Researcher: What is the target?

Modeller: It is a dual specificity protein phosphatase from a teleost fish, possibly a single domain of the protein.

Researcher: Our starting binder is a 72-residue minibinder.

The target sequence is: MSRSKQLQDLLLIKELEVILDSCPVGLTPVDEVWPNLYIGNVAVAQNKKTLHKLSITHVLNAAHSKQGSIGDQSFYGNTCVYFGIPAEDSEDFDLSQYFKPATDFIHKALMSKDGKVLVHCIMGVSRSATLVIAYLMLWQRLTLRDALKHVVQKRAIYPNRNFLSLLLKLDEQLTRKRRLCPIL

The starting binder is: MSRKEAIYRAAAEFLRREFRRKLRKNKGRSRRGREAADAFRDFFEEFDNPDDTEDFFDEFMSLDSYFLDFLR

Predicted structure:
Amino acid sequence: MSRSKQLQDLLLIKELEVILDSCPVGLTPVDEVWPNLYIGNVAVAQNKKTLHKLSITHVLNAAHSKQGSIGDQSFYGNTCVYFGIPAEDSEDFDLSQYFKPATDFIHKALMSKDGKVLVHCIMGVSRSATLVIAYLMLWQRLTLRDALKHVVQKRAIYPNRNFLSLLLKLDEQLTRKRRLCPIL
Amino acid sequence: MSRKEAIYRAAAEFLRREFRRKLRKNKGRSRRGREAADAFRDFFEEFDNPDDTEDFFDEFMSLDSYFLDFLR
């Protein structure tokens, strides 16, 4: 990657952070950020009374632990369909390898009868937010900027810069693809 | 304090509050439960003002798996 491209990417990331900084609401444990689609923290995900009150049917855990301490299908039993992603909130974790399976899971949940999906990680501000933004881009055809603007009105999210960079790459790919074939 | 730092500190505080609530509910139920509650309280008092929520939580996740299961 050329130095000019690296500088352009940094400037674009700073523009995205202006959007993130503009959030008009304070952080809460869980928020509905799109119809039937929630972002929340690990405490909400482990609170079965809260999940029942919200009628959550699907749980996507972006902080799945191989040790099983943060949740698995057996914890949810028959009440929720569970999908776990062992993502790290770090400067070098490639979350983009999970964009397709994660957004497919969200889409299937939202298309099911009475489906409501909670996407969570530990804090509910970075890993889970990134996957929800990717969903809005891939399945609802929003640009990255429009997806961020929509979600920040509902929840105080702040994906790390590594994840913003991955979302920029996805946005560039989708923009190029959709210019060549507007129907897609 | 930046907006990012404010959000991350708020996120950490929600988790700290929830963990403290669970510890109070389980205090005195067993010897292991009392020991876990004491260790958890000492850990959080040491990190009353974490500079980075990710560092705080990474250190928290290094705790014994029993302690984390106690919080479920």

Where does it sit?

Modeller: Its first helix lies across a site made largely of loops, including the target's Leu27 to Pro29, Ile122, Met123, Val125 and Tyr158. All structures and outcomes here are computed, not measured, and real binding may differ. Each design is compared with the parent, the best binder so far.

Researcher: Judge the design with binder mutations Ala10 to Trp and Glu18 to Val: does binding drop?

Modeller: Yes, it is predicted to drop, and no reliable pose emerges. In the parent's first helix, Ala10 rests on the target's Leu27 and Glu18 on its Ala43. Tryptophan may be too bulky for an alanine's space, though valine, a poor helix former, could also contribute.

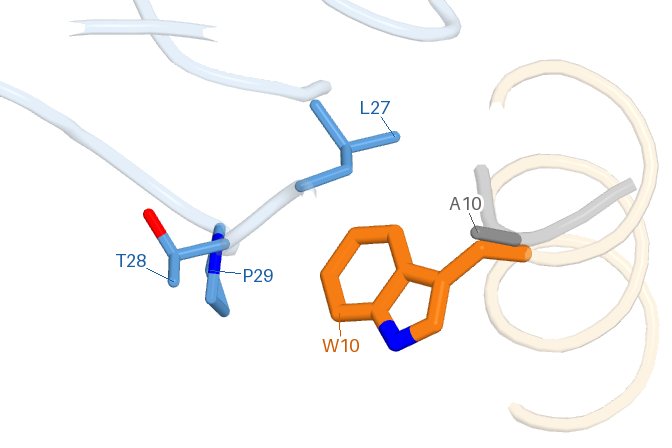
Ala10 to Trp beside target Leu27, Thr28 and Pro29, with the old side chain gray, the new one orange and target residues blue. The close-ups each come from a single predicted structure, whose polar contacts are dashed; the text goes by what most predictions agree on, which may be fewer bonds.

Researcher: Do Arg3 to Glu and Phe57 to Leu weaken or strengthen the association?

Modeller: They weaken it greatly in the prediction, leaving the placement uncertain. Arg3 lies against the target's Asp21 and hydrogen-bonds to its backbone at Cys23 and Val25. Glutamate would bring a negative charge near that aspartate. Phe57, in the third helix, has no lasting contact, so Arg3 is the likelier loss.

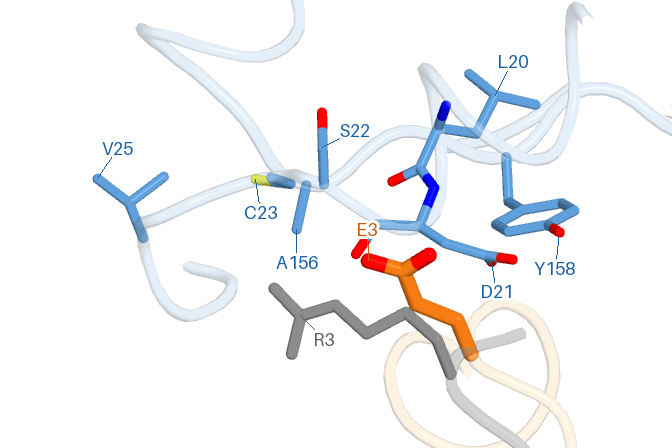
Arg3 to Glu, overlaid on the parent's pose, near target Asp21, Cys23 and Val25.

Researcher: Would I regret ordering Thr53 to Val with Glu54 to Thr?

Modeller: Not really; predicted binding is about unchanged. Neither loop position holds the target in the parent. The pose moves and Thr54 grazes the target's Met123 and Arg127, apparently too lightly to matter. The starting binder remains the parent.

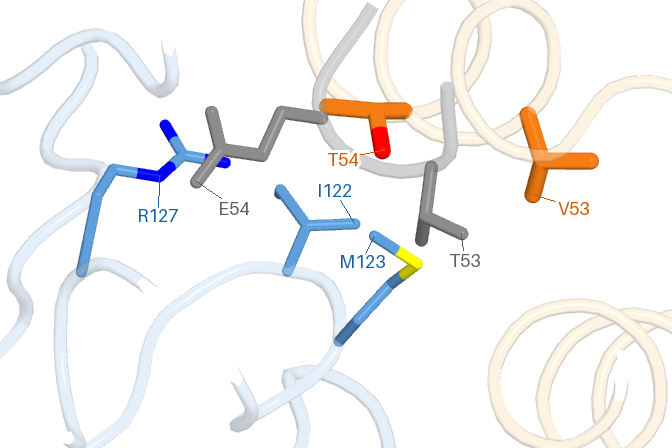
Glu54 to Thr and Thr53 to Val near target Ile122, Met123 and Arg127, with the old binder overlaid on the new pose.

Researcher: Assume Lys4 to His and Ala10 to Pro are introduced. Is binding predicted to drop?

Modeller: Yes, steeply, with no convincing complex. Lys4 lies against the target's Tyr158, which a shorter histidine may not reach as well. Proline lacks the backbone hydrogen a helix needs and could kink this one where it meets the target's Leu27.

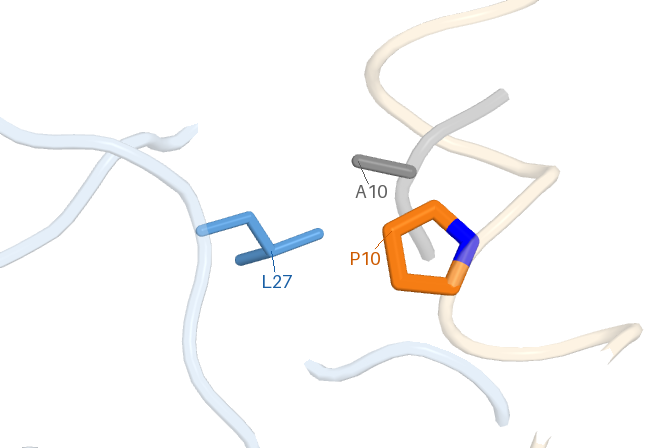
Ala10 to Pro beside target Leu27.

Researcher: Would Glu18 to Phe with Leu68 to Gln be a step backward?

Modeller: No, a predicted step forward. Phe18 keeps the contact with the target's Ala43 and extends to its Gln46, plausibly because a ring covers more surface. Leu68 had no stable partner, whereas Gln68 meets the target's Gly68 and hydrogen-bonds to its Ser69 backbone.

The pose adjusts, bringing the third helix's Phe57, Met61 and Phe67 against target Met123, Ile122 and Ile70, respectively. The credit can't be divided, and both mutations carry forward in the new parent.

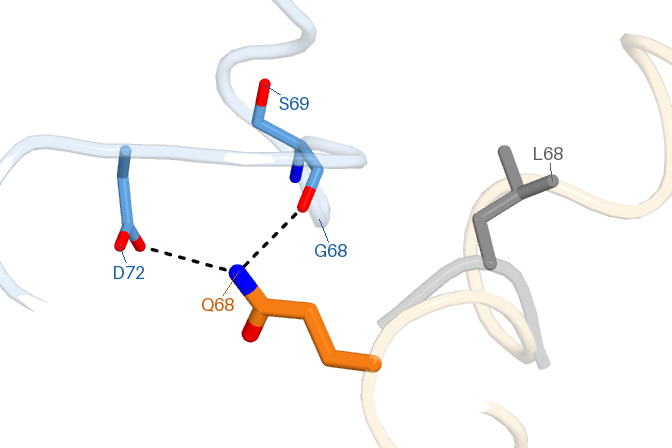
Leu68 to Gln near target Gly68 and Ser69, with the old binder overlaid on the new pose.

Researcher: Are Arg3 to Gln, Lys4 to Met, Asp64 to Leu and Phe67 to Asp harmful or helpful to the complex?

Modeller: Very harmful, by prediction, and the pose becomes unreliable. The first helix loses the positive charges beside the target's Asp21 and Tyr158. In the third, leucine cannot reproduce Asp64's hydrogen bond to target Ser65, and aspartate is a poor substitute for Phe67 against the nonpolar target Ile70. Any of these could matter.

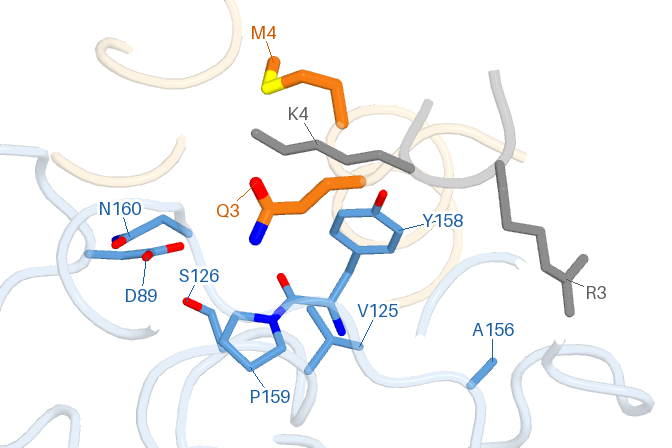
Arg3 to Gln and Lys4 to Met, overlaid on the parent's pose, near target Ala156 and Tyr158.

Researcher: Judge Ile7 to Lys, Phe18 to His, Gln68 to Tyr and Leu71 to Lys: does binding drop?

Modeller: Yes, predicted binding falls sharply, and the binder finds no clear placement. Ile7 nestles against the target's Val125, Ala156 and Tyr158, and Leu71 against its Ile70. Lysines would put charge on both greasy patches, which is probably costly. The design also replaces both residues that came with the earlier gain.

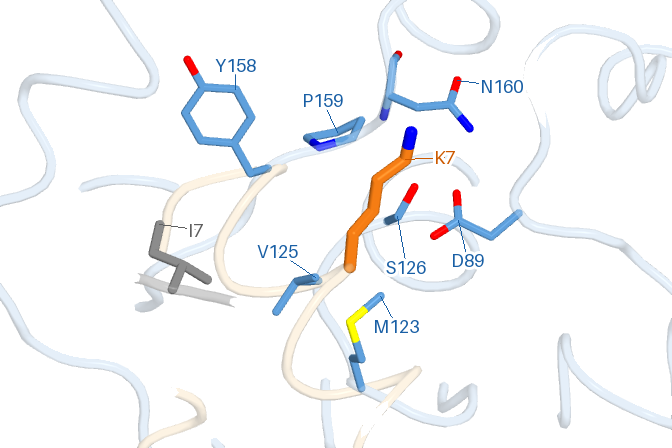
Ile7 to Lys, overlaid on the parent's pose, near target Met123, Val125 and Tyr158.

Researcher: Do Arg3 to Thr and Ala11 to Leu weaken or strengthen the association?

Modeller: They are predicted to weaken it severely, with no dependable pose. Threonine seems too short for Arg3's hydrogen bonds to the target backbone. Ala11 sits directly against the target's Met123, so leucine may push the helix away.

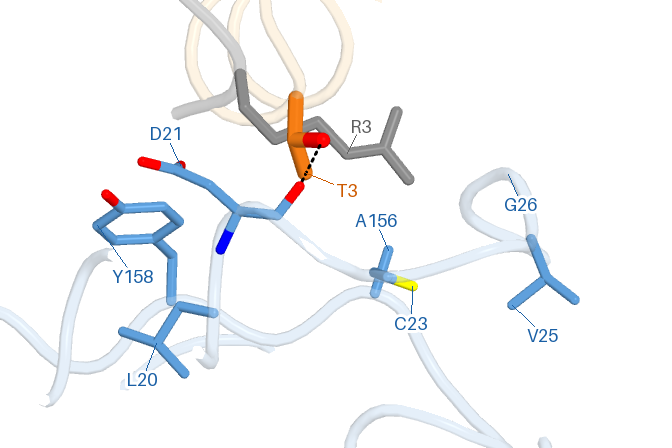
Arg3 to Thr near target Asp21, Cys23 and Val25.

Researcher: Would I regret ordering Lys4 to Glu, Phe14 to Tyr, Phe57 to Ala and Tyr66 to Glu?

Modeller: Probably; predicted binding is much worse and the pose unresolved. The charge beside the target's Tyr158 reverses, the ring on its Leu27, Thr28 and Pro29 gains a hydroxyl, and the ring on its Ile122 and Met123 disappears. Tyr66 has no regular partner. No single cause can be picked out.

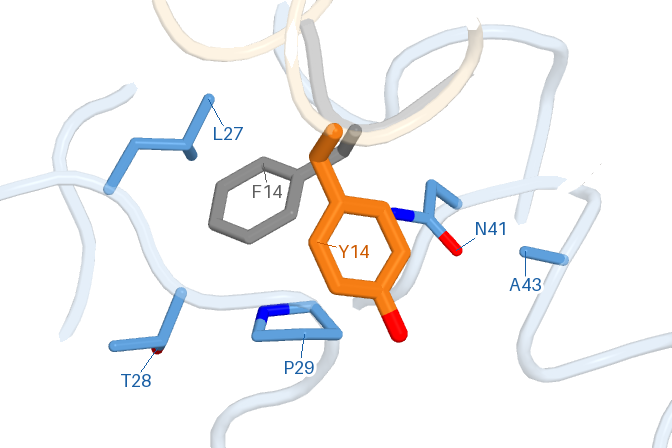
Phe14 to Tyr near target Leu27, Thr28 and Pro29.

Researcher: Assume Tyr8 to Met and Asp64 to His. Is binding predicted to drop?

Modeller: Yes, by a lot. Met8 still touches the target's Met123, but loses tyrosine's contact with its Val125 and hydrogen bond to its Tyr158 backbone. His64 gives up the bond to target Ser65. The pose moves, Phe67 and Leu71 leave target Ile70, and Gln68 loses its backbone bond. Both helices seem to lose anchorage.

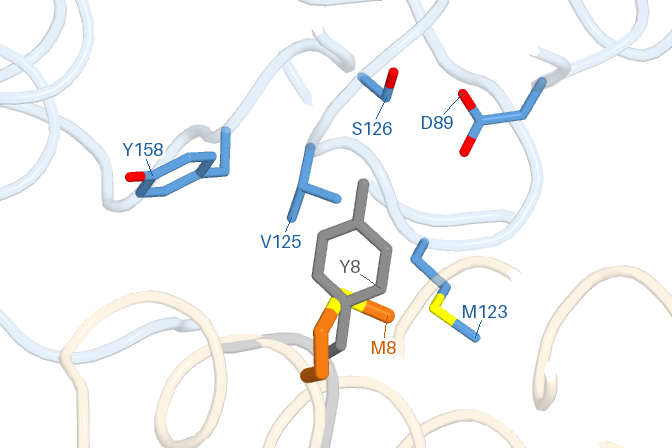
Tyr8 to Met near target Met123, Val125 and Tyr158.

Researcher: Would Met61 to Leu with Gln68 to Tyr be a step backward?

Modeller: Yes, predicted binding worsens. Leu61 leaves the target's Ile122 and only brushes its Asp89. Tyr68 lies against target Gln67 and Ser69 without glutamine's backbone hydrogen bond. Phe18 gains target Val42, but Phe57 slips off target Ile122 and Phe67 off target Ile70, suggesting a less well seated third helix.

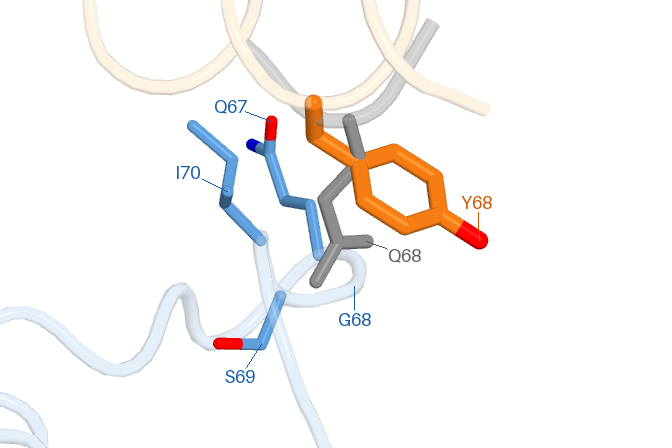
Gln68 to Tyr near target Gln67 and Ser69, with the old binder overlaid on the new pose.

Researcher: Are Phe14 to Gln, Leu15 to Ala, Phe19 to Ala and Phe57 to Trp harmful or helpful?

Modeller: Strongly harmful in the prediction. Gln14 hydrogen-bonds to the target's Asn41 and Leu27 backbone, but no longer covers its Thr28 and Pro29. Ala15 hardly reaches target Ile122, Ala19 loses a faint touch on target Ile70, and Trp57 comes away from the target as the pose changes. The new hydrogen bonds apparently cannot repay so much lost nonpolar packing.

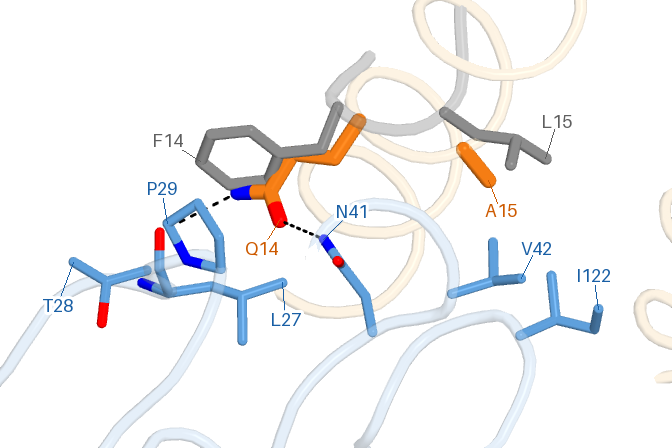
Phe14 to Gln and Leu15 to Ala near target Leu27, Pro29, Asn41 and Ile122.

Researcher: Judge Arg20 to His, Met61 to Gln, Asp69 to His and Arg72 to Gln: does binding drop?

Modeller: No, predicted binding climbs greatly. Positions 69 and 72 had no settled contacts. Now His69 hydrogen-bonds to the target's Ser65 and Glu88, and Gln72 to its Gln67. Replacing aspartate may relieve repulsion from that glutamate. Gln61 rests on target Ser90 where methionine met target Ile122, while His20 stays out of contact.

In the shifted pose, Leu15 gains target Asn41, Val42 and Ala43, though Ile7, Tyr8 and Phe57 give up some packing. Polar side chains seem to suit this polar edge of the site, but none is tested alone. All four carry forward in the new parent.

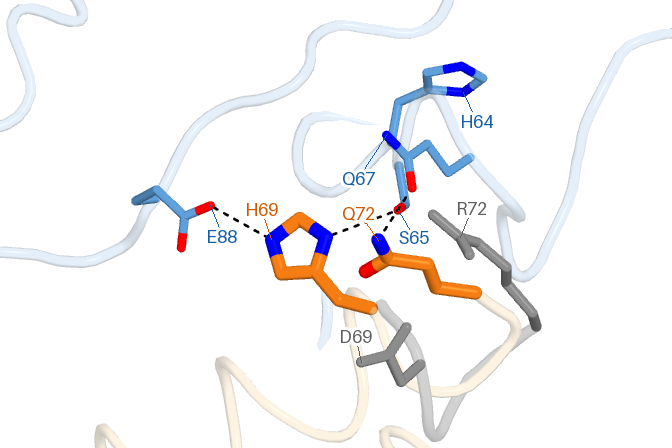
Asp69 to His and Arg72 to Gln near target Ser65, Gln67 and Glu88, with the old binder overlaid on the new pose.

Researcher: Do Asp58 to Thr and Phe70 to Ala weaken or strengthen the association?

Modeller: They weaken the modelled association markedly. Position 58 stays clear of the target either way, but alanine loses Phe70's contact with the target's Ile70. Phe19 also leaves target Met123, and Gln68 leaves target Ile122. The ring may help seat the binder's tail and its neighbours.

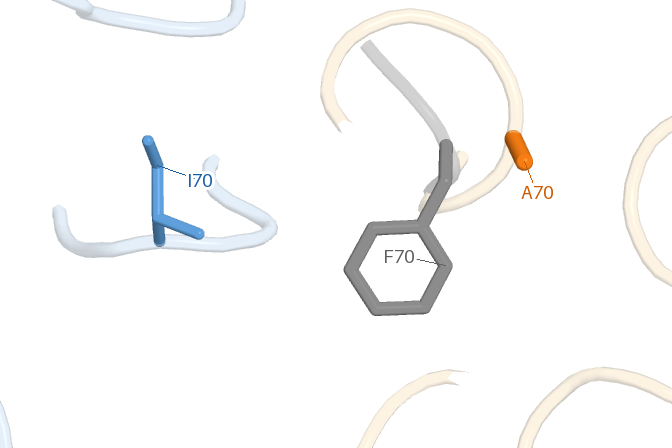
Phe70 to Ala beside target Ile70.

Researcher: Would I regret ordering just Lys4 to Glu and Phe14 to Tyr on this parent?

Modeller: Probably; predicted binding is far poorer, again without a trustworthy pose. These mutations suffice without the changes at 57 and 66. Glutamate may suit the target's Tyr158 ring less than lysine does, and the added hydroxyl may fit awkwardly by its Leu27 to Pro29.

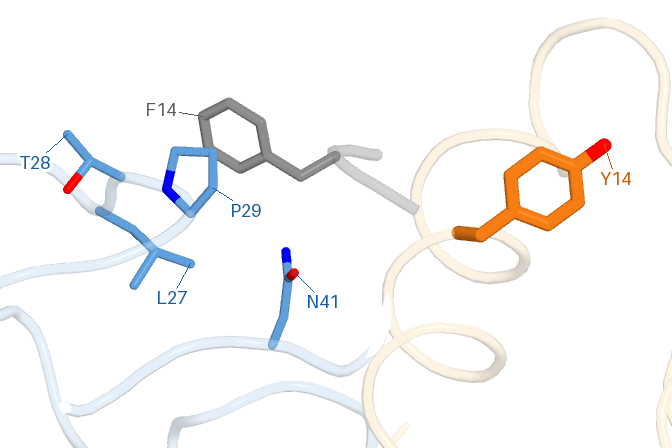
Phe14 to Tyr, overlaid on the parent's pose, near target Leu27, Thr28, Pro29 and Asn41.

Researcher: Assume Ala11 to Leu, Phe14 to Ile, Leu63 to His and Phe70 to Tyr. Is binding predicted to drop?

Modeller: Yes, heavily, and no pose is well supported. Ala11 and Leu63 both touch the target's Met123, so added bulk at one and polarity at the other could spoil that fit. Ile14 lacks the flat ring that covers target Leu27 to Pro29, and Tyr70 brings a hydroxyl toward target Ile70.

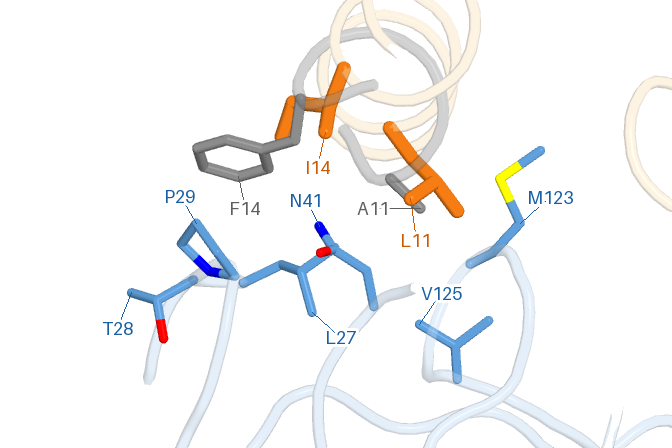
Ala11 to Leu and Phe14 to Ile, overlaid on the parent's pose, near target Leu27, Pro29 and Met123.

Researcher: Would Lys25 to Glu, Gln61 to Glu, Ser62 to Glu and Phe70 to Ala be a step backward?

Modeller: Yes, a large one in the prediction, with the placement left in doubt. Lys25 and Ser62 have no lasting contacts, but Gln61 sits on the target's Ser90, next to its Glu88 and Asp89, which may repel added glutamates. The ring against target Ile70 is also removed again.

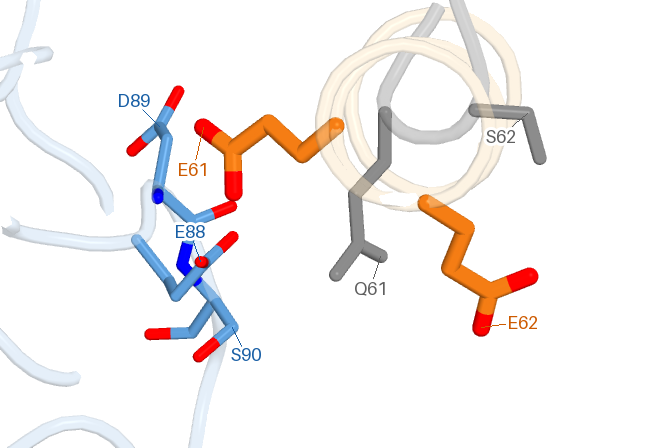
Gln61 to Glu and Ser62 to Glu, overlaid on the parent's pose, near target Glu88, Asp89 and Ser90.

Researcher: Are Phe14 to Tyr and Asp64 to Phe harmful or helpful?

Modeller: Very harmful to predicted binding. Tyr14 keeps the packing on the target's Leu27 to Pro29 and adds a hydrogen bond to the Leu27 backbone, so its own contacts don't explain the decline. Phe64 reaches target Ile70 but forfeits aspartate's salt bridge with target Arg127, which may have outweighed the like charge of nearby target Asp89. The pose moves, and Leu15 loses target Asn41, Val42 and Ala43.

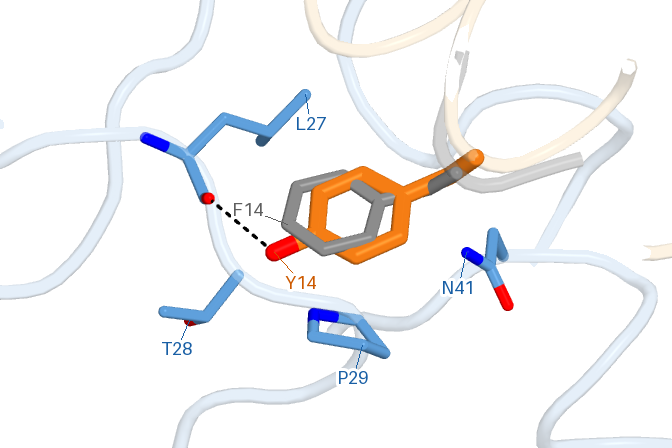
Phe14 to Tyr near target Leu27, Thr28, Pro29 and Asn41.

Researcher: Which design is best overall?

Modeller: The one combining Glu18 to Phe, Arg20 to His, Met61 to Gln, Leu68 to Gln, Asp69 to His and Arg72 to Gln. It is predicted to bind far better than the starting binder, with a confidently modelled interface.

Its sequence is: MSRKEAIYRAAAEFLRRFFHRKLRKNKGRSRRGREAADAFRDFFEEFDNPDDTEDFFDEFQSLDSYFQHFLQ

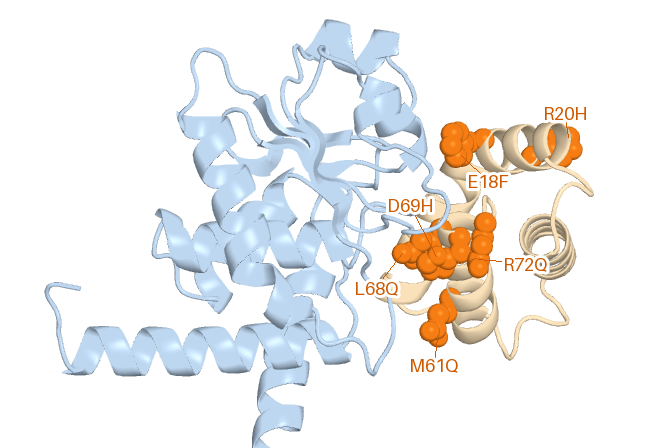
The whole final complex, with the target pale blue, the binder pale orange and side chains that differ from the start as orange spheres.

Researcher: What does this target want from a binder?

Modeller: The predictions favor a closely fitted first helix, supported by the third helix and tail, though mutations always come in groups, so individual preferences are inferences.

On the first helix, they favor Arg3 by the target's Asp21 and neighbouring backbone, Lys4 on its Tyr158, and Tyr8 bonding to that residue's backbone. Positions 10 and 11 appear to need small side chains. Nonpolar Ile7, Phe14, Leu15, Phe18 and Phe19 cover the target around Val125, Leu27, Ala43, Ile122 and Met123.

Toward the other end, Phe60 and Leu63 meet target Met123, and Phe70 and Leu71 meet target Ile70. The remaining contacts are largely polar: Asp64 pairs with target Arg127, Gln68 hydrogen-bonds to that arginine and the target's His64 and Ala87 backbone, and Gln61, His69 and Gln72 line the polar edge.

The predictions argue against replacing Arg3 or Lys4, putting bulk or proline in the alanine positions, shrinking or charging the nonpolar anchors, and adding acidic side chains near the target's Glu88 and Asp89.